# Designing a minibinder against a Flavobacterium response regulator

The target is a response regulator transcription factor from Flavobacterium.

Target sequence: MNLNILIVDDHPMTVDSYVNLLSDDQFQENTPNFIKSYNCEDAHNKIILNLKQNINIDVALLDINLPPYKQLNINDGIDLAFLLKEKFTKCKIVLLTMRSEPLTVDKIIKGIRPEGFISKNDINFESFPVICKNIIDGEIFRSSTIVESQRELFKKNINWDHHDNQILILISQGVKTVNLTDYIPLSMSAIEKRKANIKDQLLRGKGSDKDLIEKAKTLGLL

Starting binder sequence: RRAVFRYIMRNPAARRAVERYVAENPEIQRRYPGGPIFFLAEYFQYGEDDRYYDEILEILRRL

The two are predicted to dock like this:
């Protein structure tokens, strides 16, 4: 079965580059069917055409900055991503962008929750098809510049004092929670409250101390 | 320029050579911050001077 891949970028040779890189038989056994578009209006019309014809769109590679379709208030690749998520609920959204400003990145991730979010600066000819294959296979991927933008915003919003940092460092070194009072001038109940808050911020729910340490390392806090 | 672009995209050795060229050129990285895929596409389509193009052609000739 051939994947149907929508590619939207206002630079035609960029679209051609993606088509060539994803036409390698190492990427997919059968060469995908590519739907190429260079602006929001044409992309919208092609999305609607595929919907009317019951032809799926399995993956969408979207640049964020695109010439708009003002009549329908589709102003960028973010708006196209919302349309795709509504009309093709299983479509994998891969955003490719020059934009890495932390608040912009945070807004996109919270709103669209794309399966791929990639700074164009983070990919090369050899890595790009591998990344796309992994996303198709179910990976949620963020390229290194995007991850760093998330970390920068997270660091600005964390208001941990030195005791919170001590808790994280000590448990990463294998100190059991019951023994933290030997190192930190706080009650056990205060330490447990702080640890729970750290877990809420890093894990968005319950997790083991091992999960917490792994997440902290991933975010560059350790 | 389109013919050279197609040659590079079809030839893994040429792609690796262009990638190294971009990595070794901080000016290109500043002017085309989207990495080698973006550089190749943007410069070959819209670049107004031939300096990088001429250097790339020399690199490709030596392959």

All structures and binding effects described here are computed predictions, not laboratory measurements.

## 1. G to N at position 35

What is the expected effect of changing the binder's G to N at position 35? It is expected to diminish binding. Neither version can be placed reliably on the target, so no contact explains the loss. The starting binder remains the parent sequence, the best design so far and the basis for the next trial.

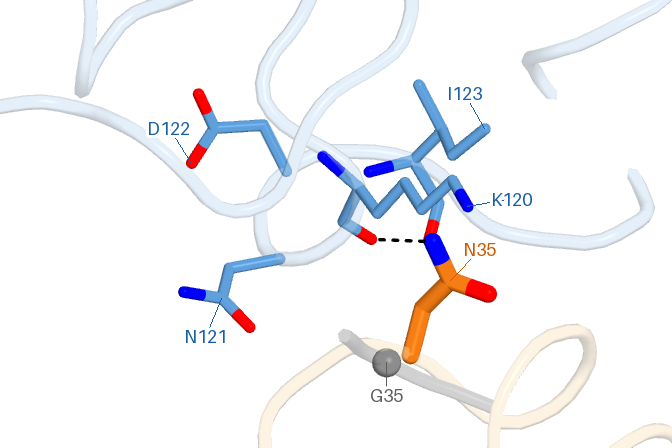
G to N at binder position 35, with the old residue in gray, the new in orange, and target K120, N121, D122 and I123 in blue. In every panel, a dashed line is a polar contact in that particular model; the text follows the consensus of the predictions, so the two can differ.

## 2. I to V at position 8

Is binding preserved, improved or reduced by I to V at position 8? It is predicted to be roughly preserved. The replacement trims one carbon from a side chain in the binder's first helix, and the binding mode stays uncertain. The parent sequence keeps I8.

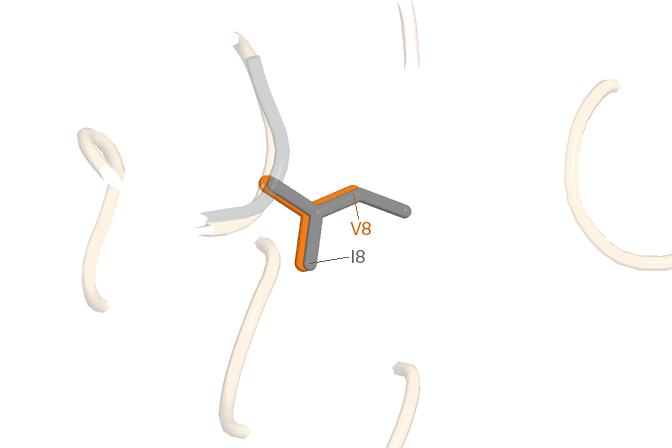
I to V at binder position 8, with no target residue near enough to draw.

## 3. I to W at position 37 and Q to M at position 45

Is binding increased, decreased or unchanged by I to W at position 37 together with Q to M at position 45? Predicted binding is decreased. Both replacements add nonpolar surface to the binder's fourth helix, but without a trustworthy model of either complex, the cause is unclear. Neither is kept.

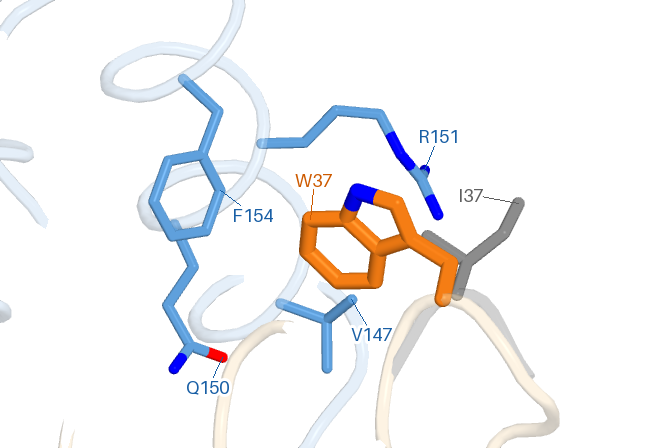
I to W at binder position 37, with the old binder overlaid on the new pose near target V147, Q150, R151 and F154.

## 4. G to V at position 35

If a binder differs from the parent sequence only by G to V at position 35, how does its affinity compare? Its predicted affinity is lower, and its placement is still unresolved. Since both N and V lose ground here, this binder loop may need the backbone freedom of G35, which stays.

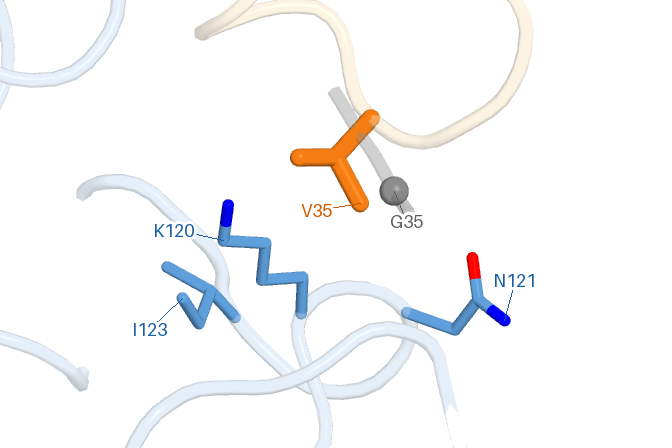
G to V at binder position 35, beside target K120, N121 and I123.

## 5. E to Q at position 42

Would E to Q at position 42 strengthen the binder's grip? Yes, it is predicted to strengthen binding. The binder now takes up a well-defined position, with Q42 in its fourth helix resting against target H11. Q is about the size of E but neutral, so removing the negative charge may be what helps. This variant becomes the parent sequence.

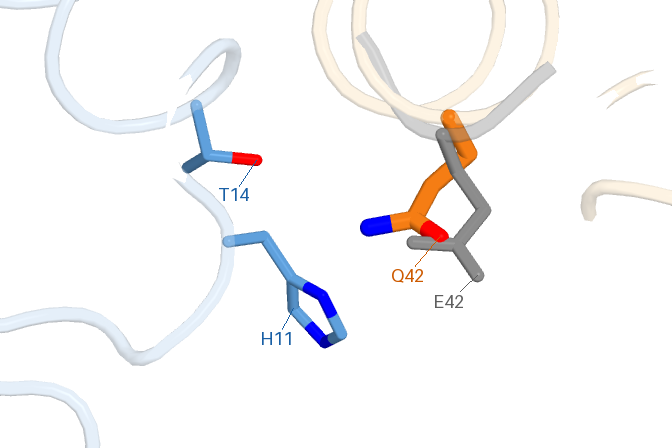
E to Q at binder position 42, beside target H11 and T14.

## 6. I to K at position 37

Would a variant with I to K at position 37 bind better or worse than the parent sequence? Far worse, the prediction says. Binder I37 nestles among target L21, I123, N124, F125 and F128, a largely hydrophobic patch, whereas the variant has no dependable placement. Burying a charge there is probably too costly, and I37 stays.

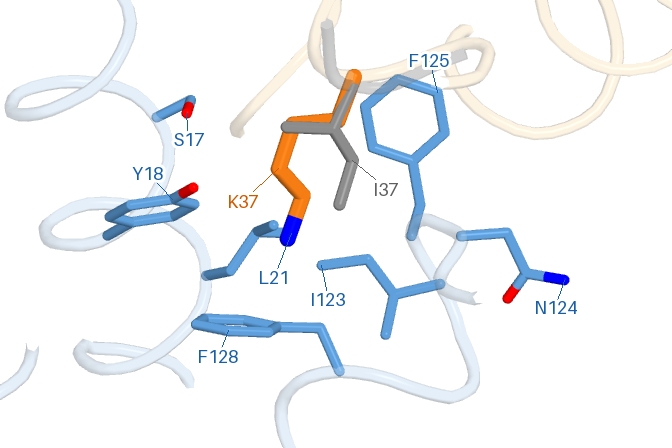
I to K at binder position 37, overlaid on the earlier pose near target L21, I123, F125 and F128.

## 7. R to W at position 15 and P to M at position 36

What should we expect from R to W at position 15 combined with P to M at position 36? Binding is expected to diminish sharply. In the parent sequence, R15 in the second helix lies against target L21 and F125, while P36 in the fourth meets target N124 and F125. The variant no longer docks convincingly. Either the bulky ring of W or the loss of rigid P could spoil the fit, and both replacements are dropped.

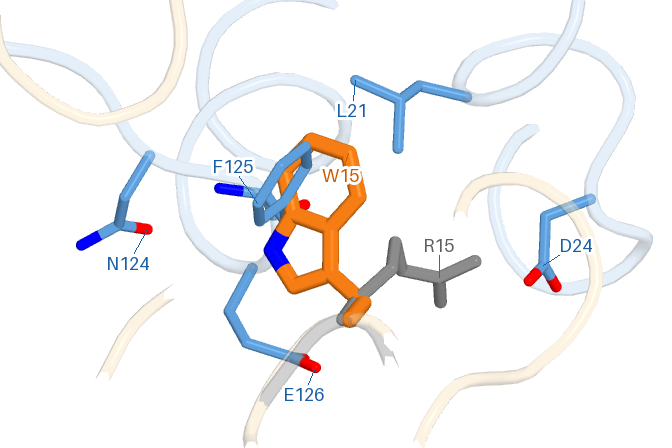
R to W at binder position 15, overlaid on the earlier pose near target L21, D24 and F125.

## 8. E to P at position 19 and P to W at position 36

Do E to P at position 19 and P to W at position 36 preserve, improve or reduce binding? Together they greatly reduce predicted binding. Binder E19 hydrogen-bonds to target N124 and, like binder P36, touches target N124 and F125. The variant's position cannot be pinned down. P may distort the second helix and W may crowd the interface, but this trial cannot separate the two. The parent sequence stands.

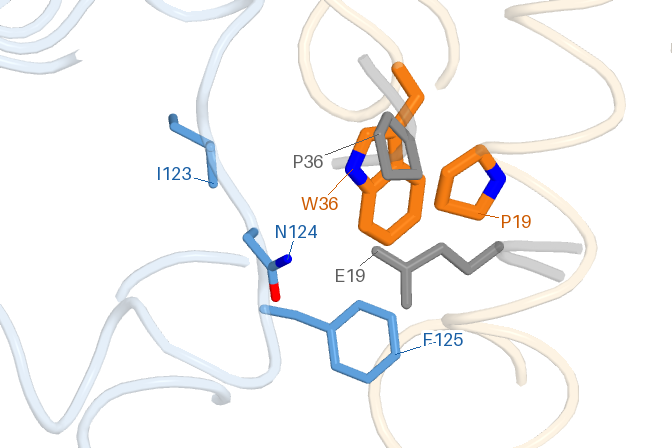
E to P at binder position 19 and P to W at position 36, with target I123, N124 and F125.

## 9. I to L at position 37

Does I to L at position 37 leave binding increased, decreased or unchanged? Computed binding is decreased. Binder L37 touches target S17 and F125 but gives up L21, I123, N124 and F128, and binder P36 also parts from target N124. Because I and L are the same size and both hydrophobic, the patch appears sensitive to where the side chain branches. I37 is retained.

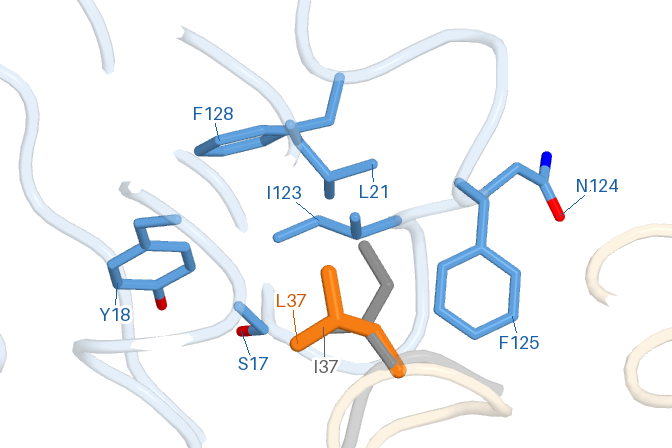
I to L at binder position 37, among target S17, L21, I123, N124, F125 and F128.

## 10. E to D at position 19

Imagine the parent sequence with only E to D at position 19: how would its affinity compare? Its predicted affinity is much higher. Binder D19 still lies against target N124 and F125, but trades the hydrogen bond to N124 for hydrogen bonds to the backbone of target F125 and E126.

The shorter side chain seems to put its carboxylate at the right distance from that backbone. This apparently outweighs both the nearby negative charge of target E126 and the contacts lost by binder F5, M9 and I37, with target S17, L21 and I123 respectively. D19 is carried forward.

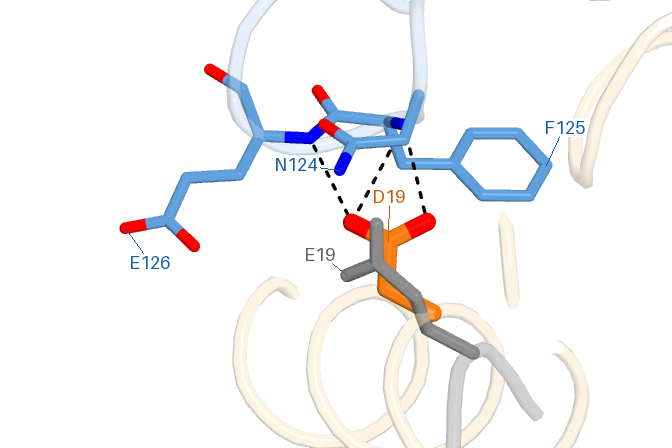
E to D at binder position 19, beside target N124, F125 and E126.

## 11. M to K at position 9 and R to F at position 15

Would M to K at position 9 with R to F at position 15 tighten the grip? No, the modelled grip is much weaker. Binder M9, in the first helix, contacts target S17, N20 and F125, while binder R15 now adds a salt bridge with target D24 to its packing. The variant finds no clear binding position, plausibly because it brings a charge to a partly nonpolar surface and removes another from its partner. Neither replacement is kept.

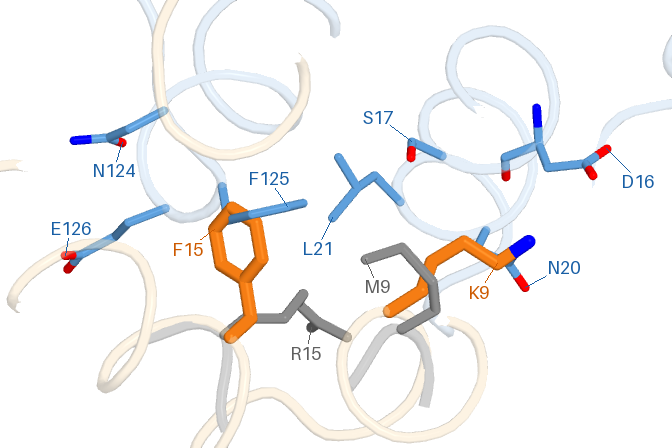
M to K at binder position 9 and R to F at position 15, overlaid on the earlier pose near target S17, N20, L21 and F125.

## 12. I to Q at position 37

Would I to Q at position 37 make the design bind better or worse? It is predicted to bind far worse. Binder Q37 hydrogen-bonds to target S17 and touches Y18, L21 and F125, but loses the contacts I37 makes with target N124 and F128. A new hydrogen bond seems poor compensation for a close hydrophobic fit, and the parent sequence is unchanged.

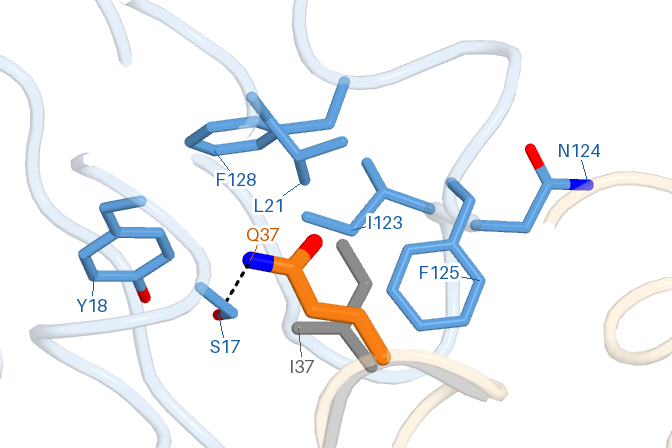
I to Q at binder position 37, among target S17, Y18, L21, F125 and F128.

## 13. R to H at position 15 and Q to E at position 42

What effect is expected from R to H at position 15 plus Q to E at position 42? Binding is expected to fall steeply. Binder H15 still reaches target F125, but the contact with L21 and the salt bridge to D24 are gone. Binder position 42 only grazes target H11 as either Q or E, and binder F38 gains a contact with target M98. The lost bridge and the restored negative charge could both contribute, and the pair is discarded.

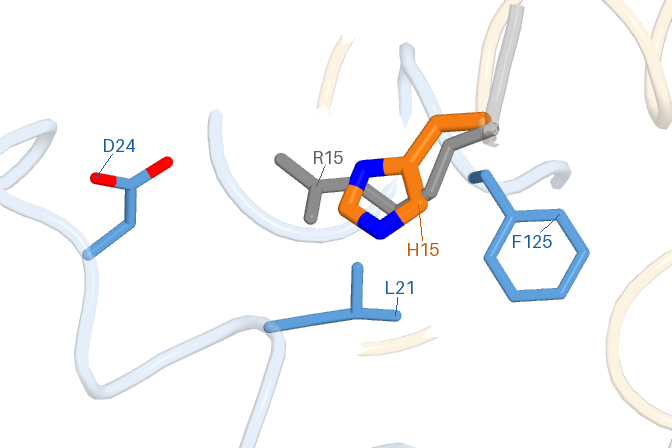
R to H at binder position 15, beside target L21, D24 and F125.

## 14. F to W at position 5 and F to R at position 38

Is binding preserved, improved or reduced after F to W at position 5 and F to R at position 38? It is predicted to improve. In the binder's first helix, F5 touches only target M13, whereas W5 spans M13, D16 and S17 and hydrogen-bonds to S17. Binder R2 also gains a salt bridge with target D16.

In the fourth helix, F38 merely brushes target H11 and T14, and its successor R38 sits near the like charge of target K120. The larger, hydrogen-bonding ring of W5 offers a plausible benefit, but no variant isolates it. Both replacements enter the parent sequence.

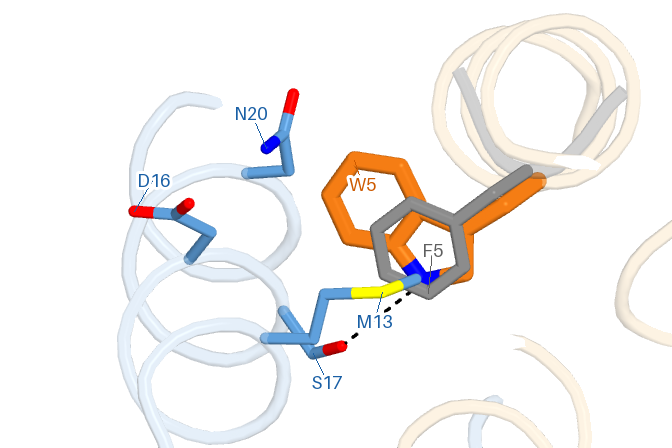
F to W at binder position 5, beside target M13, D16, S17 and N20.

## 15. I to P at position 37

How would you classify binding after I to P at position 37: increased, decreased or unchanged? It is greatly decreased in the prediction. Binder P37 keeps target L21, N124 and F125 but misses Y18 and F128, both of which I37 now reaches. Binder W5 also loses its hydrogen bond to target S17. The compact ring probably cannot fill the patch, and I37 stays.

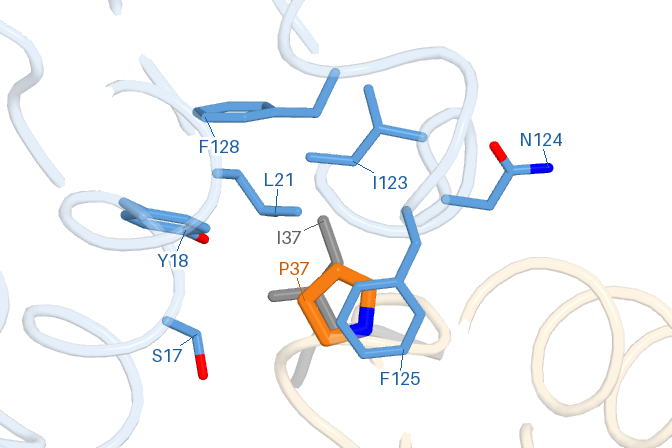
I to P at binder position 37, among target Y18, L21, N124, F125 and F128.

## 16. P to D at position 36

Suppose the only difference is P to D at position 36: how does affinity compare with the parent sequence? Modelled affinity is much lower. Like P36, binder D36 lies against target N124 and F125, and binder M9 even regains target L21. However, binder D19 loses its hydrogen bonds to the backbone of target F125 and E126. A second carboxylate at this target loop may displace the first, and P36 is kept.

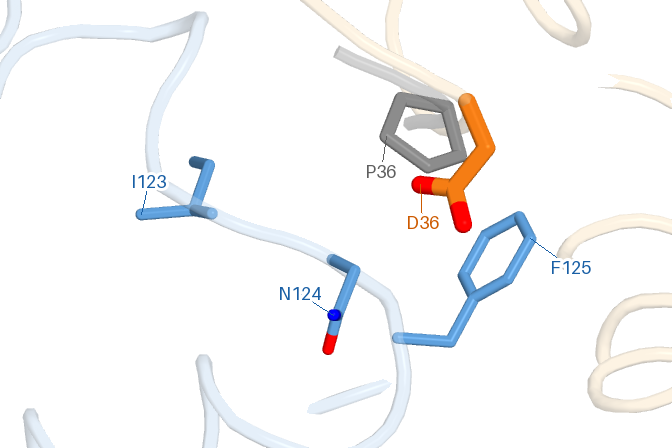
P to D at binder position 36, beside target I123, N124 and F125.

## 17. W to D at position 5 and M to L at position 9

Would W to D at position 5 with M to L at position 9 strengthen the binder's hold? No, they are predicted to weaken it. Binder L9 keeps the same partners as M9, but D5 touches only target M13. The salt bridge from binder R2 to target D16 disappears, as do the packing and hydrogen bond that the parent's Q42 now makes with target H11. A small acid may be ill-suited near target D16, although L9 cannot be cleared of blame. Neither replacement is adopted.

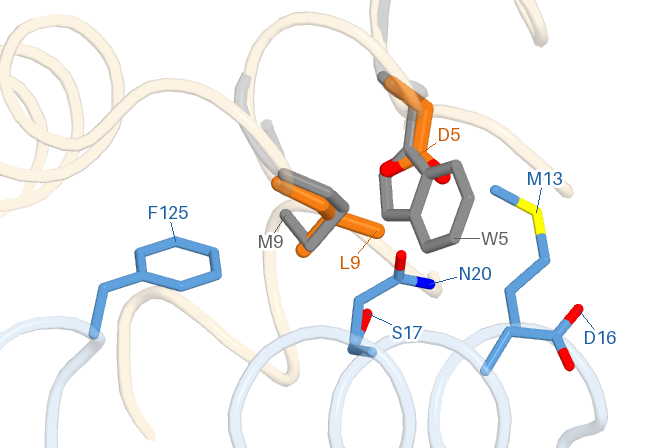
W to D at binder position 5 and M to L at position 9, with target M13, D16, S17, N20 and F125.

## What this target wants from a binder

The best design is the one from trial 14, carrying F to W at position 5, E to D at position 19, F to R at position 38 and E to Q at position 42. It is predicted to bind far better than the starting binder, with a confidently modelled interface.

Final binder sequence: RRAVWRYIMRNPAARRAVDRYVAENPEIQRRYPGGPIRFLAQYFQYGEDDRYYDEILEILRRL

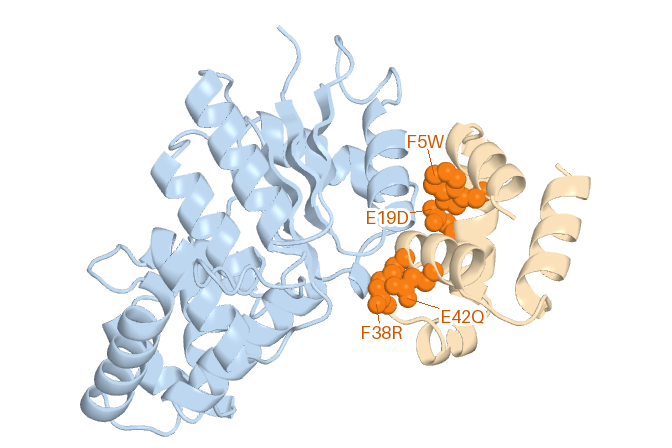
The whole final complex, with the target in pale blue, the binder in pale orange and the side chains that differ from the start as orange spheres.

The predictions favor a binder that covers the hydrophobic patch around target L21 and F125. Binder position 37 does best with I, whose branched, nonpolar side chain also reaches target Y18 and F128. Binder M9, R15, V18, P36 and L40 gather around target F125, although V18 and L40 are untested.

Around this core, the predictions favor well-placed polar groups on the binder: a short acid at position 19 for the backbone of target F125 and E126, a long positive side chain at 15 for target D24, and a neutral amide at 42 beside target H11. A large aromatic hydrogen-bond donor at binder position 5 appears to suit target M13, D16 and S17. The evidence for positions 5 and 15 comes only from paired replacements, and the value of R38 alone is unknown.

The predictions disfavor charged, polar or differently shaped side chains at binder position 37, an acid at 36 or 42, and, at least in the starting binder, N or V in place of G35.